The starting design is a 120-residue nanobody set against a bacterial pyridoxamine 5'-phosphate oxidase N-terminal domain-containing protein.

Target: MNQLISKIIQHEGAATIVTYSGGEPHLTATWNSYIELDKTGQLLIPAGGYHKTESNINSGSKLIMLIASKEVAGKQGMGTGLRLTGSAVFVAEGNVFNKTKNRFNWARAVLVFTVEKIEQLI

Starting nanobody: QVQLQESGGGLVQPGGSLRLSCAASGSISSLSVIGWYRQDPGKGRELVALINSGGSIAYAGSVKGRFTISRDNAKNTVYLEMSSLKPEDTAVYYCNALRLGRSGSTSAFWGQGTQVTVSS

Backbone model:
Amino acid sequence: MNQLISKIIQHEGAATIVTYSGGEPHLTATWNSYIELDKTGQLLIPAGGYHKTESNINSGSKLIMLIASKEVAGKQGMGTGLRLTGSAVFVAEGNVFNKTKNRFNWARAVLVFTVEKIEQLI
Amino acid sequence: QVQLQESGGGLVQPGGSLRLSCAASGSISSLSVIGWYRQDPGKGRELVALINSGGSIAYAGSVKGRFTISRDNAKNTVYLEMSSLKPEDTAVYYCNALRLGRSGSTSAFWGQGTQVTVSS
């Protein structure tokens, strides 16, 4: 499954990020090209804003990420999408943050997403 | 500012079909992700389908194979074709769009919703 995630994010597109406050979703997004899959299997996303997302995470929300590409083969032909569910933290210091800051000078933090469930949607 | 208006909801028998439309007041080519969510009263909104600006599509597992999302940039409209409808598909369906900036900024727009009721 890490290989499928890696294939998808090699193709440009918008990835949706969902967190909840109670039953109310807060939606934001990133570009596939901004997402880094690290060697431990975590997804690293530069955070410029994402303040409500961070507040929801700090209050116990899981993070849902939807990634897709029409250029990766899916179950029924070309095009696939994944729903990723897991936990996340925002990191604003240290080597991971410094590396991200060098690539994205507008980043205030790195969203570190630990994927706990993967659902292939197509 | 983008405004979204859903239409096409209604009452349908199990096994029936409906086509939902989401018309945007501005160009949908500037929107990074457009999609459909649904909600029962008193519950959270559930993802149904998404389409991004590059044409990539994702579906919820519960609707895969039965629902099709598409977009018509010339009409600034996104469609949800629903077939083989089940009572479990009964919900208010909302259109959502996201505009993503290069610096990670995101603007979100929601429509007002259209009711779909699947009942024998």

Residues are numbered sequentially along each chain, not by an antibody scheme. The nanobody's CDR3 loop follows the target from Leu27 to Trp31 and reaches Tyr34 and Trp106, while CDR2 meets target Leu66, Ala68 and Lys70. The framework joins in, with binder Tyr37, Arg45 and Trp110 gathered around target Pro25 and Leu27.

All structures and binding effects here are computed estimates that only experiments could confirm. Each step changes the running best and is compared with it.

Q: What does V33N do in CDR1?

A: It is predicted to be harmful. Binder Val33 only grazes target Ala14 and Thr16, and with asparagine there is no reliable pose, so contacts cannot explain the loss.

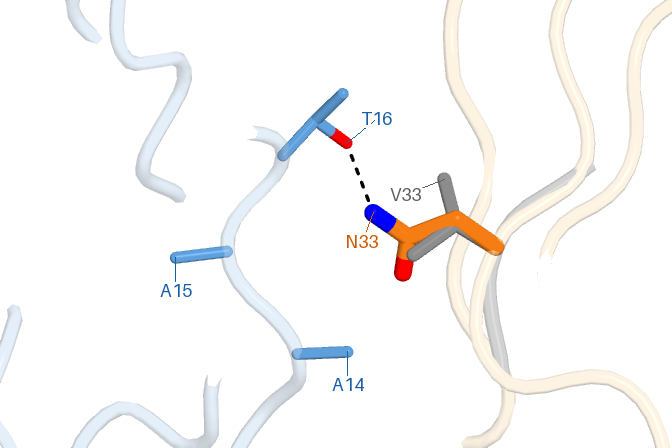
V33N near target Ala14 and Thr16, with the old side chain gray, the new one orange and target residues blue. Here and below, any dashes link polar atoms that lie close in one sampled model; the text follows the consensus of the predictions, so the two can differ.

Q: How does A58L+S103R fare?

A: It ranks better and becomes the running best. In CDR2, Ala58 hardly reaches target Leu121, whereas leucine packs against target Leu66, Ala68, Gly81 and Leu121. In CDR3, Arg103 rests on target Trp106, as serine did. Filling a hydrophobic patch is a plausible reason, though the changes are not tested separately.

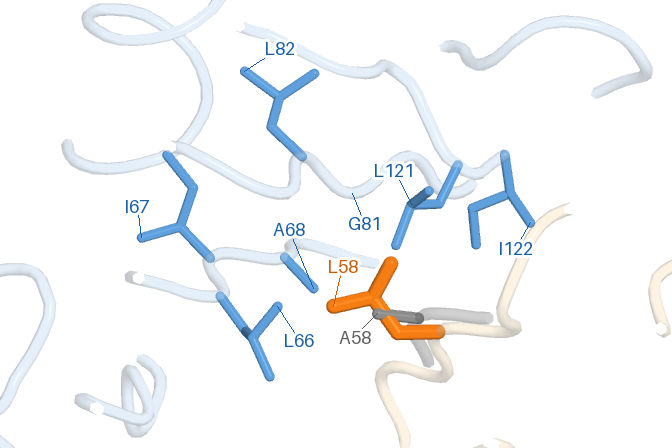
A58L among target Leu66, Ala68, Gly81 and Leu121.

Q: What about S32A?

A: This is a predicted loss. CDR1's Ser32 brushes target Ala14 and Trp31, and alanine only Ala14. The pose shifts, costing backbone hydrogen bonds to target Tyr20 and Lys70, though such light contacts do not explain the movement.

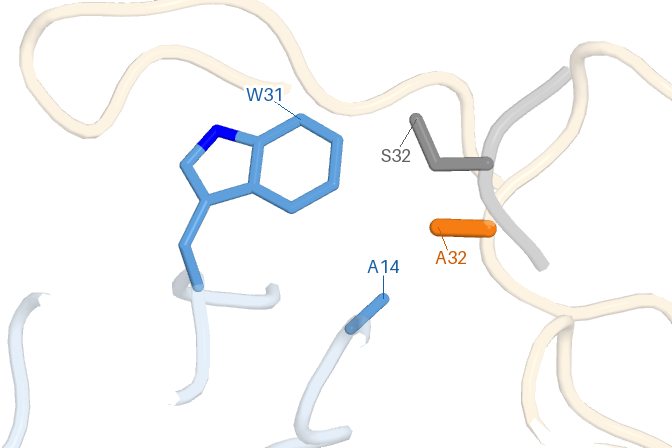
S32A beside target Ala14 and Trp31.

Q: What comes of N96F+G104E in CDR3?

A: The pair ranks worse. Phe96 lies against target Leu27, as asparagine did. Glu104 replaces a glycine that made little contact, bonding to the backbone of target Gly48 and Gly49 and packing on target Tyr50 and Trp106. But the pose moves, and framework Arg45 and Leu47 lose contacts, which may outweigh the additions.

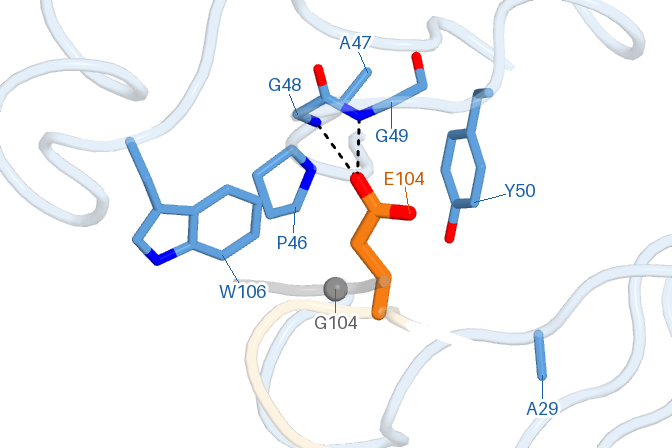
G104E near target Gly48, Gly49, Tyr50 and Trp106.

Q: And L58A+L98I+R103S+T106I?

A: It is predicted to be strongly damaging. Binder Ala58 gives up the leucine's packing, Ser103 slips off target Trp106, and Ile98 trades target Thr16 for Thr28. Binder Thr106 had hydrogen bonds to target Thr28 and the Ala29 backbone; isoleucine, lacking a hydroxyl, packs on target Tyr50 instead. Any of these could contribute.

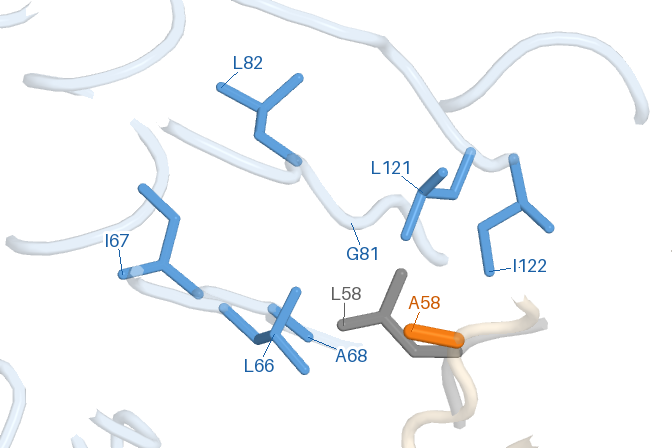
L58A among target Leu66, Ala68, Gly81 and Leu121.

Q: Where does G54D+L58A+R103S+S107A land?

A: It ranks worse. Binder Asp54 keeps glycine's backbone bond to target Lys70 and adds packing there. Ser103 still meets target Trp106, and binder position 107 has no stable contact either way. Ala58 retains only target Leu121, so undoing the earlier gain may be the cost.

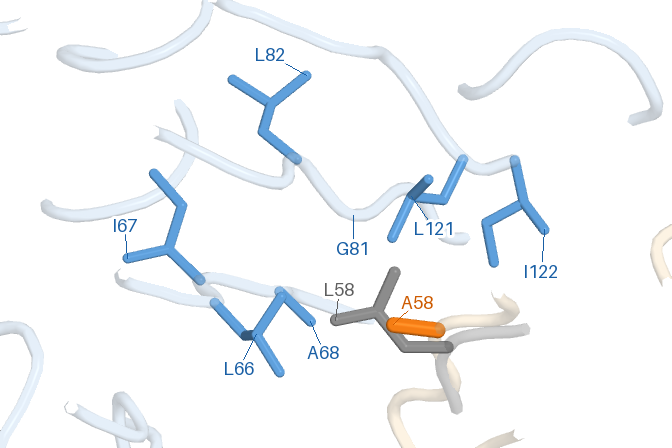
L58A with target Leu66, Ala68, Leu121 and Ile122.

Q: What happens with V33F?

A: The result is a large predicted loss. In the running best, binder Val33 packs against target Ala14; phenylalanine yields no dependable pose. The ring may be too bulky, but no contacts are available to confirm that.

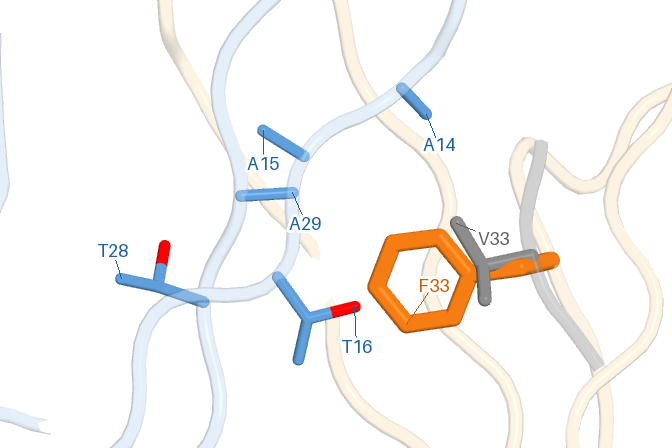
V33F near target Ala14, Thr16, Thr28 and Ala29.

Q: How about G54W+L98V?

A: Together they are predicted to be harmful. Binder Trp54 lies against target Glu12, Gly13 and Lys70 but drops glycine's backbone bond to Lys70, and binder Ser56 loses its bond there too. Val98 keeps target Leu27 and swaps Thr16 for Thr28. The extra surface apparently fails to repay what is lost.

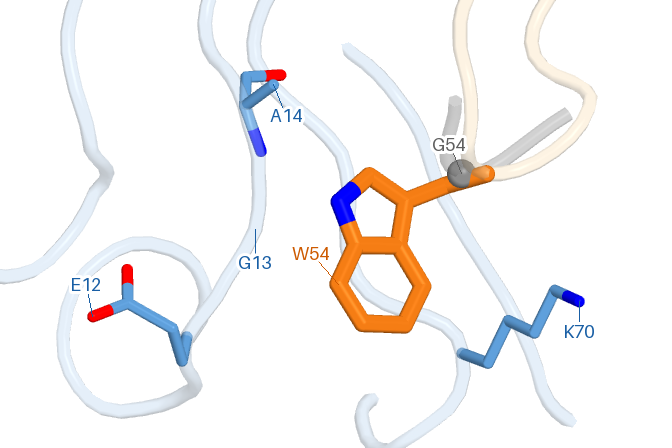
G54W near target Glu12, Gly13 and Lys70, with the old binder laid onto the new pose.

Q: What is the effect of V33A+S56Y?

A: It ranks far worse. Binder Ala33 loses valine's packing on target Ala14. Binder Ser56 sat against target Ala68 and Ser69 and bonded to the Lys70 backbone, while tyrosine touches target Ile122 instead. Binder Gly54 also loses its Lys70 bond, suggesting that CDR2 is unseated.

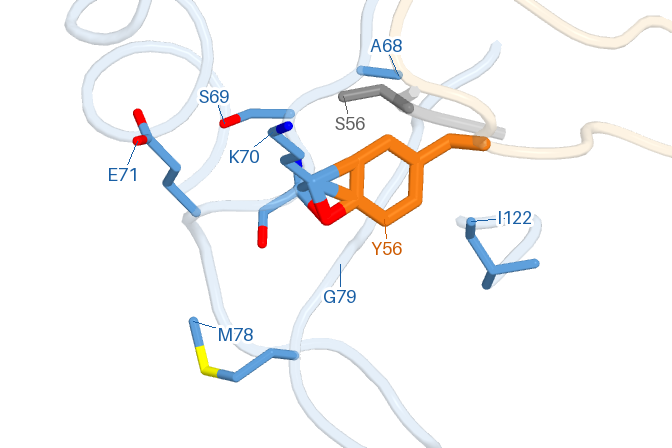
S56Y with target Ala68, Ser69, Lys70 and Ile122.

Q: How does S56E+L58M+Y59Q+R103Q compare?

A: It is a predicted loss. Binder Glu56 preserves the bond to the target's Lys70 backbone, and Met58 trades target Gly81 for Ile67. Gln59 stays at the edge of target Leu121, and Gln103 still meets target Trp106. CDR3 loses packing on target Thr16 and Ala29 and gains some on Thr28, but no clear cause emerges.

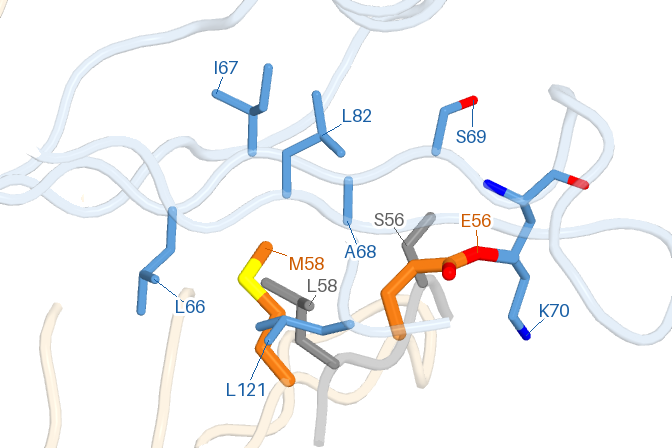
L58M+S56E near target Leu66, Ala68, Lys70 and Leu121.

Q: What does S56H do alone?

A: It is predicted to be damaging. Histidine exchanges serine's bond to the target's Lys70 backbone for one to Thr80, and packs on target Ala68, Thr80, Gly81 and Ile122. The pose shifts, and framework contacts with target Tyr20 and Leu66 disappear. The ring seems to fit only by moving the nanobody.

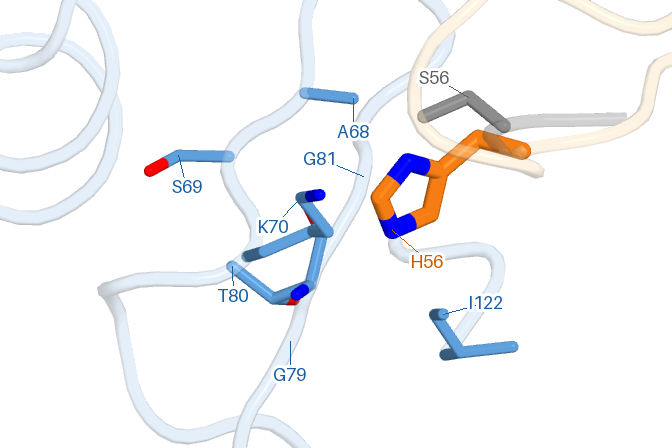
S56H near target Ala68, Lys70, Thr80 and Ile122, with the old binder laid onto the new pose.

Q: What follows from V33N+N52T+S56T+G104S?

A: This is a large predicted gain, and it becomes the running best. Where valine only packed, binder Asn33 hydrogen bonds to target Thr16 and the Ala14 backbone, and binder Ser53 now bonds to that backbone too. Thr52 remains peripheral, and Thr56 keeps the bond to target Lys70. Binder Ser104 adds what glycine could not: a hydroxyl, with bonds to target Thr30 and Tyr50.

Small polar groups appear to suit these polar partners, although no single change can take the credit. V33N alone ranked worse, so its effect seems to depend on its surroundings.

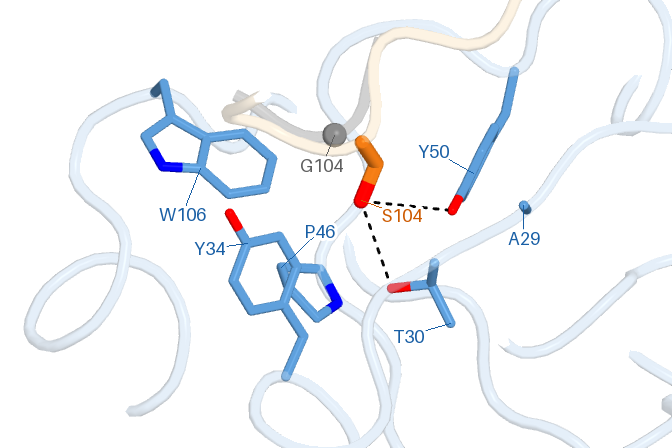
G104S among target Thr30, Tyr34, Tyr50 and Trp106.

Q: How does L50W fare in CDR2?

A: It is predicted to be tolerated, ranking about the same, and is not kept. Binder Leu50 only skims target Thr16 and Leu66. Tryptophan packs on Thr16 and bonds to it, but binder Asn33 loses its bond to target Ala14, perhaps an even trade.

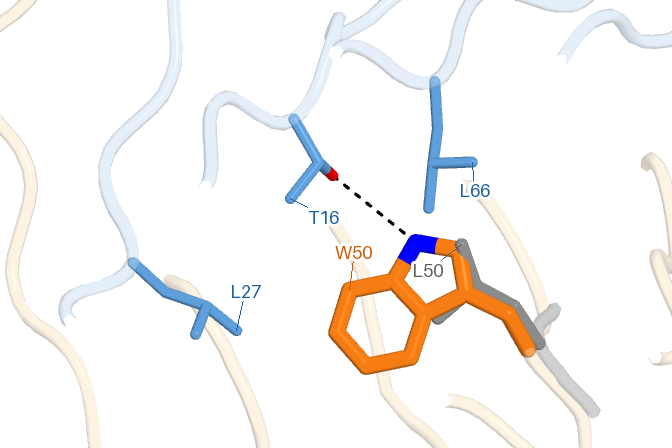
L50W near target Thr16, Leu27 and Leu66.

Q: What about L100I+R103G?

A: It ranks worse. Binder Leu100 covers target Ala14, Ala29, Thr30 and Trp31; isoleucine, branching nearer the backbone, keeps only Ala29 and Trp31. Gly103 loses arginine's packing on target Trp106 and the backbone bond to target Tyr34. A poorer fit and a looser loop could both matter.

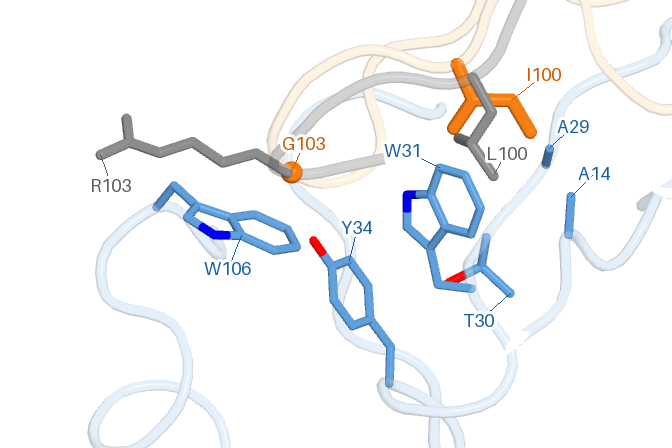
L100I+R103G with target Ala14, Thr30, Trp31, Tyr34 and Trp106.

Q: And S104G+T106Y?

A: The pair is predicted to be very harmful. Binder Gly104 cannot make serine's bonds to target Thr30 and Tyr50. Binder Tyr106 packs on target Thr28 and Tyr50 but loses threonine's bonds to Thr28 and Ala29. This stretch appears to need hydroxyls held close to the binder's backbone.

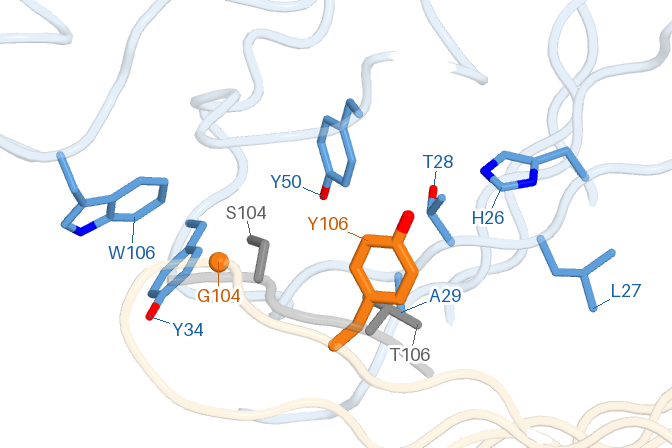
S104G+T106Y near target Thr28, Ala29, Tyr50 and Trp106.

Q: What does T56N+I57P+L58M+Y59F do to CDR2?

A: It brings a predicted loss. Binder Asn56 touches target Lys70 without threonine's backbone bond, and Met58 loses leucine's packing on target Ala68 and Ile122. Pro57 and Phe59 stay peripheral, though proline may reshape the loop. Binder Asn33 and Ser53 also lose their bonds to target Ala14.

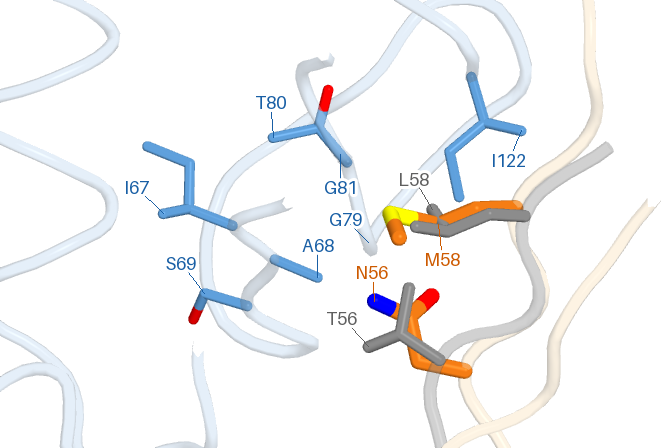
L58M+T56N near target Ala68, Ser69, Gly81 and Ile122.

Q: How does T52L+G55E turn out?

A: It ranks much worse. Binder Leu52 packs on target Ala68, which threonine only brushed, while binder Leu58 loses that contact. Glu55 finds no lasting partner where glycine grazed target Lys70, and binder Ser104 loses its bond to target Tyr50. Crowding or a strained CDR2 turn is possible, but the contacts hardly explain so large a drop.

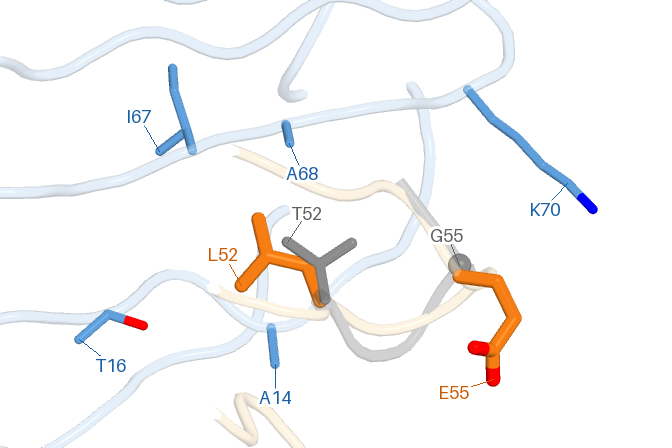
T52L+G55E near target Ala68 and Lys70.

Q: What does G54D do by itself?

A: It is predicted to be advantageous and becomes the running best. In this design, binder Gly54 scarcely touches target Lys70. Asp54 packs against it and forms hydrogen bonds involving both backbones. A negative charge may also suit the lysine, though no salt bridge is seen. The earlier loss with G54D may therefore reflect the accompanying changes or the different background.

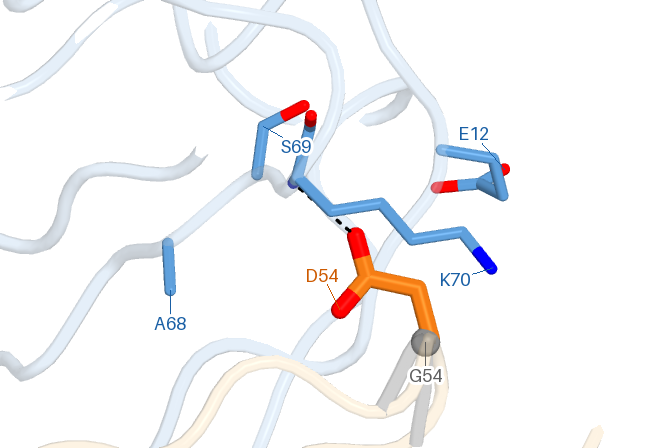
G54D beside target Glu12, Ala68, Ser69 and Lys70.

The best design overall carries V33N+N52T+G54D+S56T+A58L+S103R+G104S. It ranks far better than the start, with a confidently predicted interface.

Final nanobody: QVQLQESGGGLVQPGGSLRLSCAASGSISSLSNIGWYRQDPGKGRELVALITSDGTILYAGSVKGRFTISRDNAKNTVYLEMSSLKPEDTAVYYCNALRLGRRSSTSAFWGQGTQVTVSS

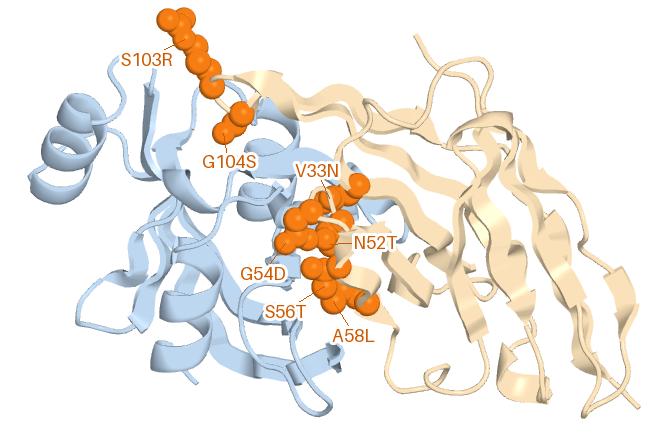
The final complex, with the target pale blue, the binder pale orange and side chains that differ from the start as orange spheres.

For this target, the predictions favor leucines on the nonpolar patches: binder Leu58 against target Ala68, Gly81, Leu121 and Ile122, Leu98 against target Leu27, and Leu100 against target Ala29 and Trp31. Framework Tyr37, Arg45, Leu47 and Trp110 support these around target Pro25, Leu27 and Leu66.

Elsewhere they favor compact hydrogen-bonding side chains. Binder Asn33 and Ser53 serve the target's Ala14 and Thr16 region, Asp54 and Thr56 hold target Lys70, and Ser104 and Thr106 engage target Thr28 to Thr30 and Tyr50. Binder Arg103 lies on target Trp106, though its own contribution is never isolated.

The predictions disfavor rings at binder positions 33 and 56, and designs that trim Leu58 or replace Thr106 also rank worse. Above all, they disfavor new contacts that come at the price of shifting the pose or breaking bonds to the target's backbone.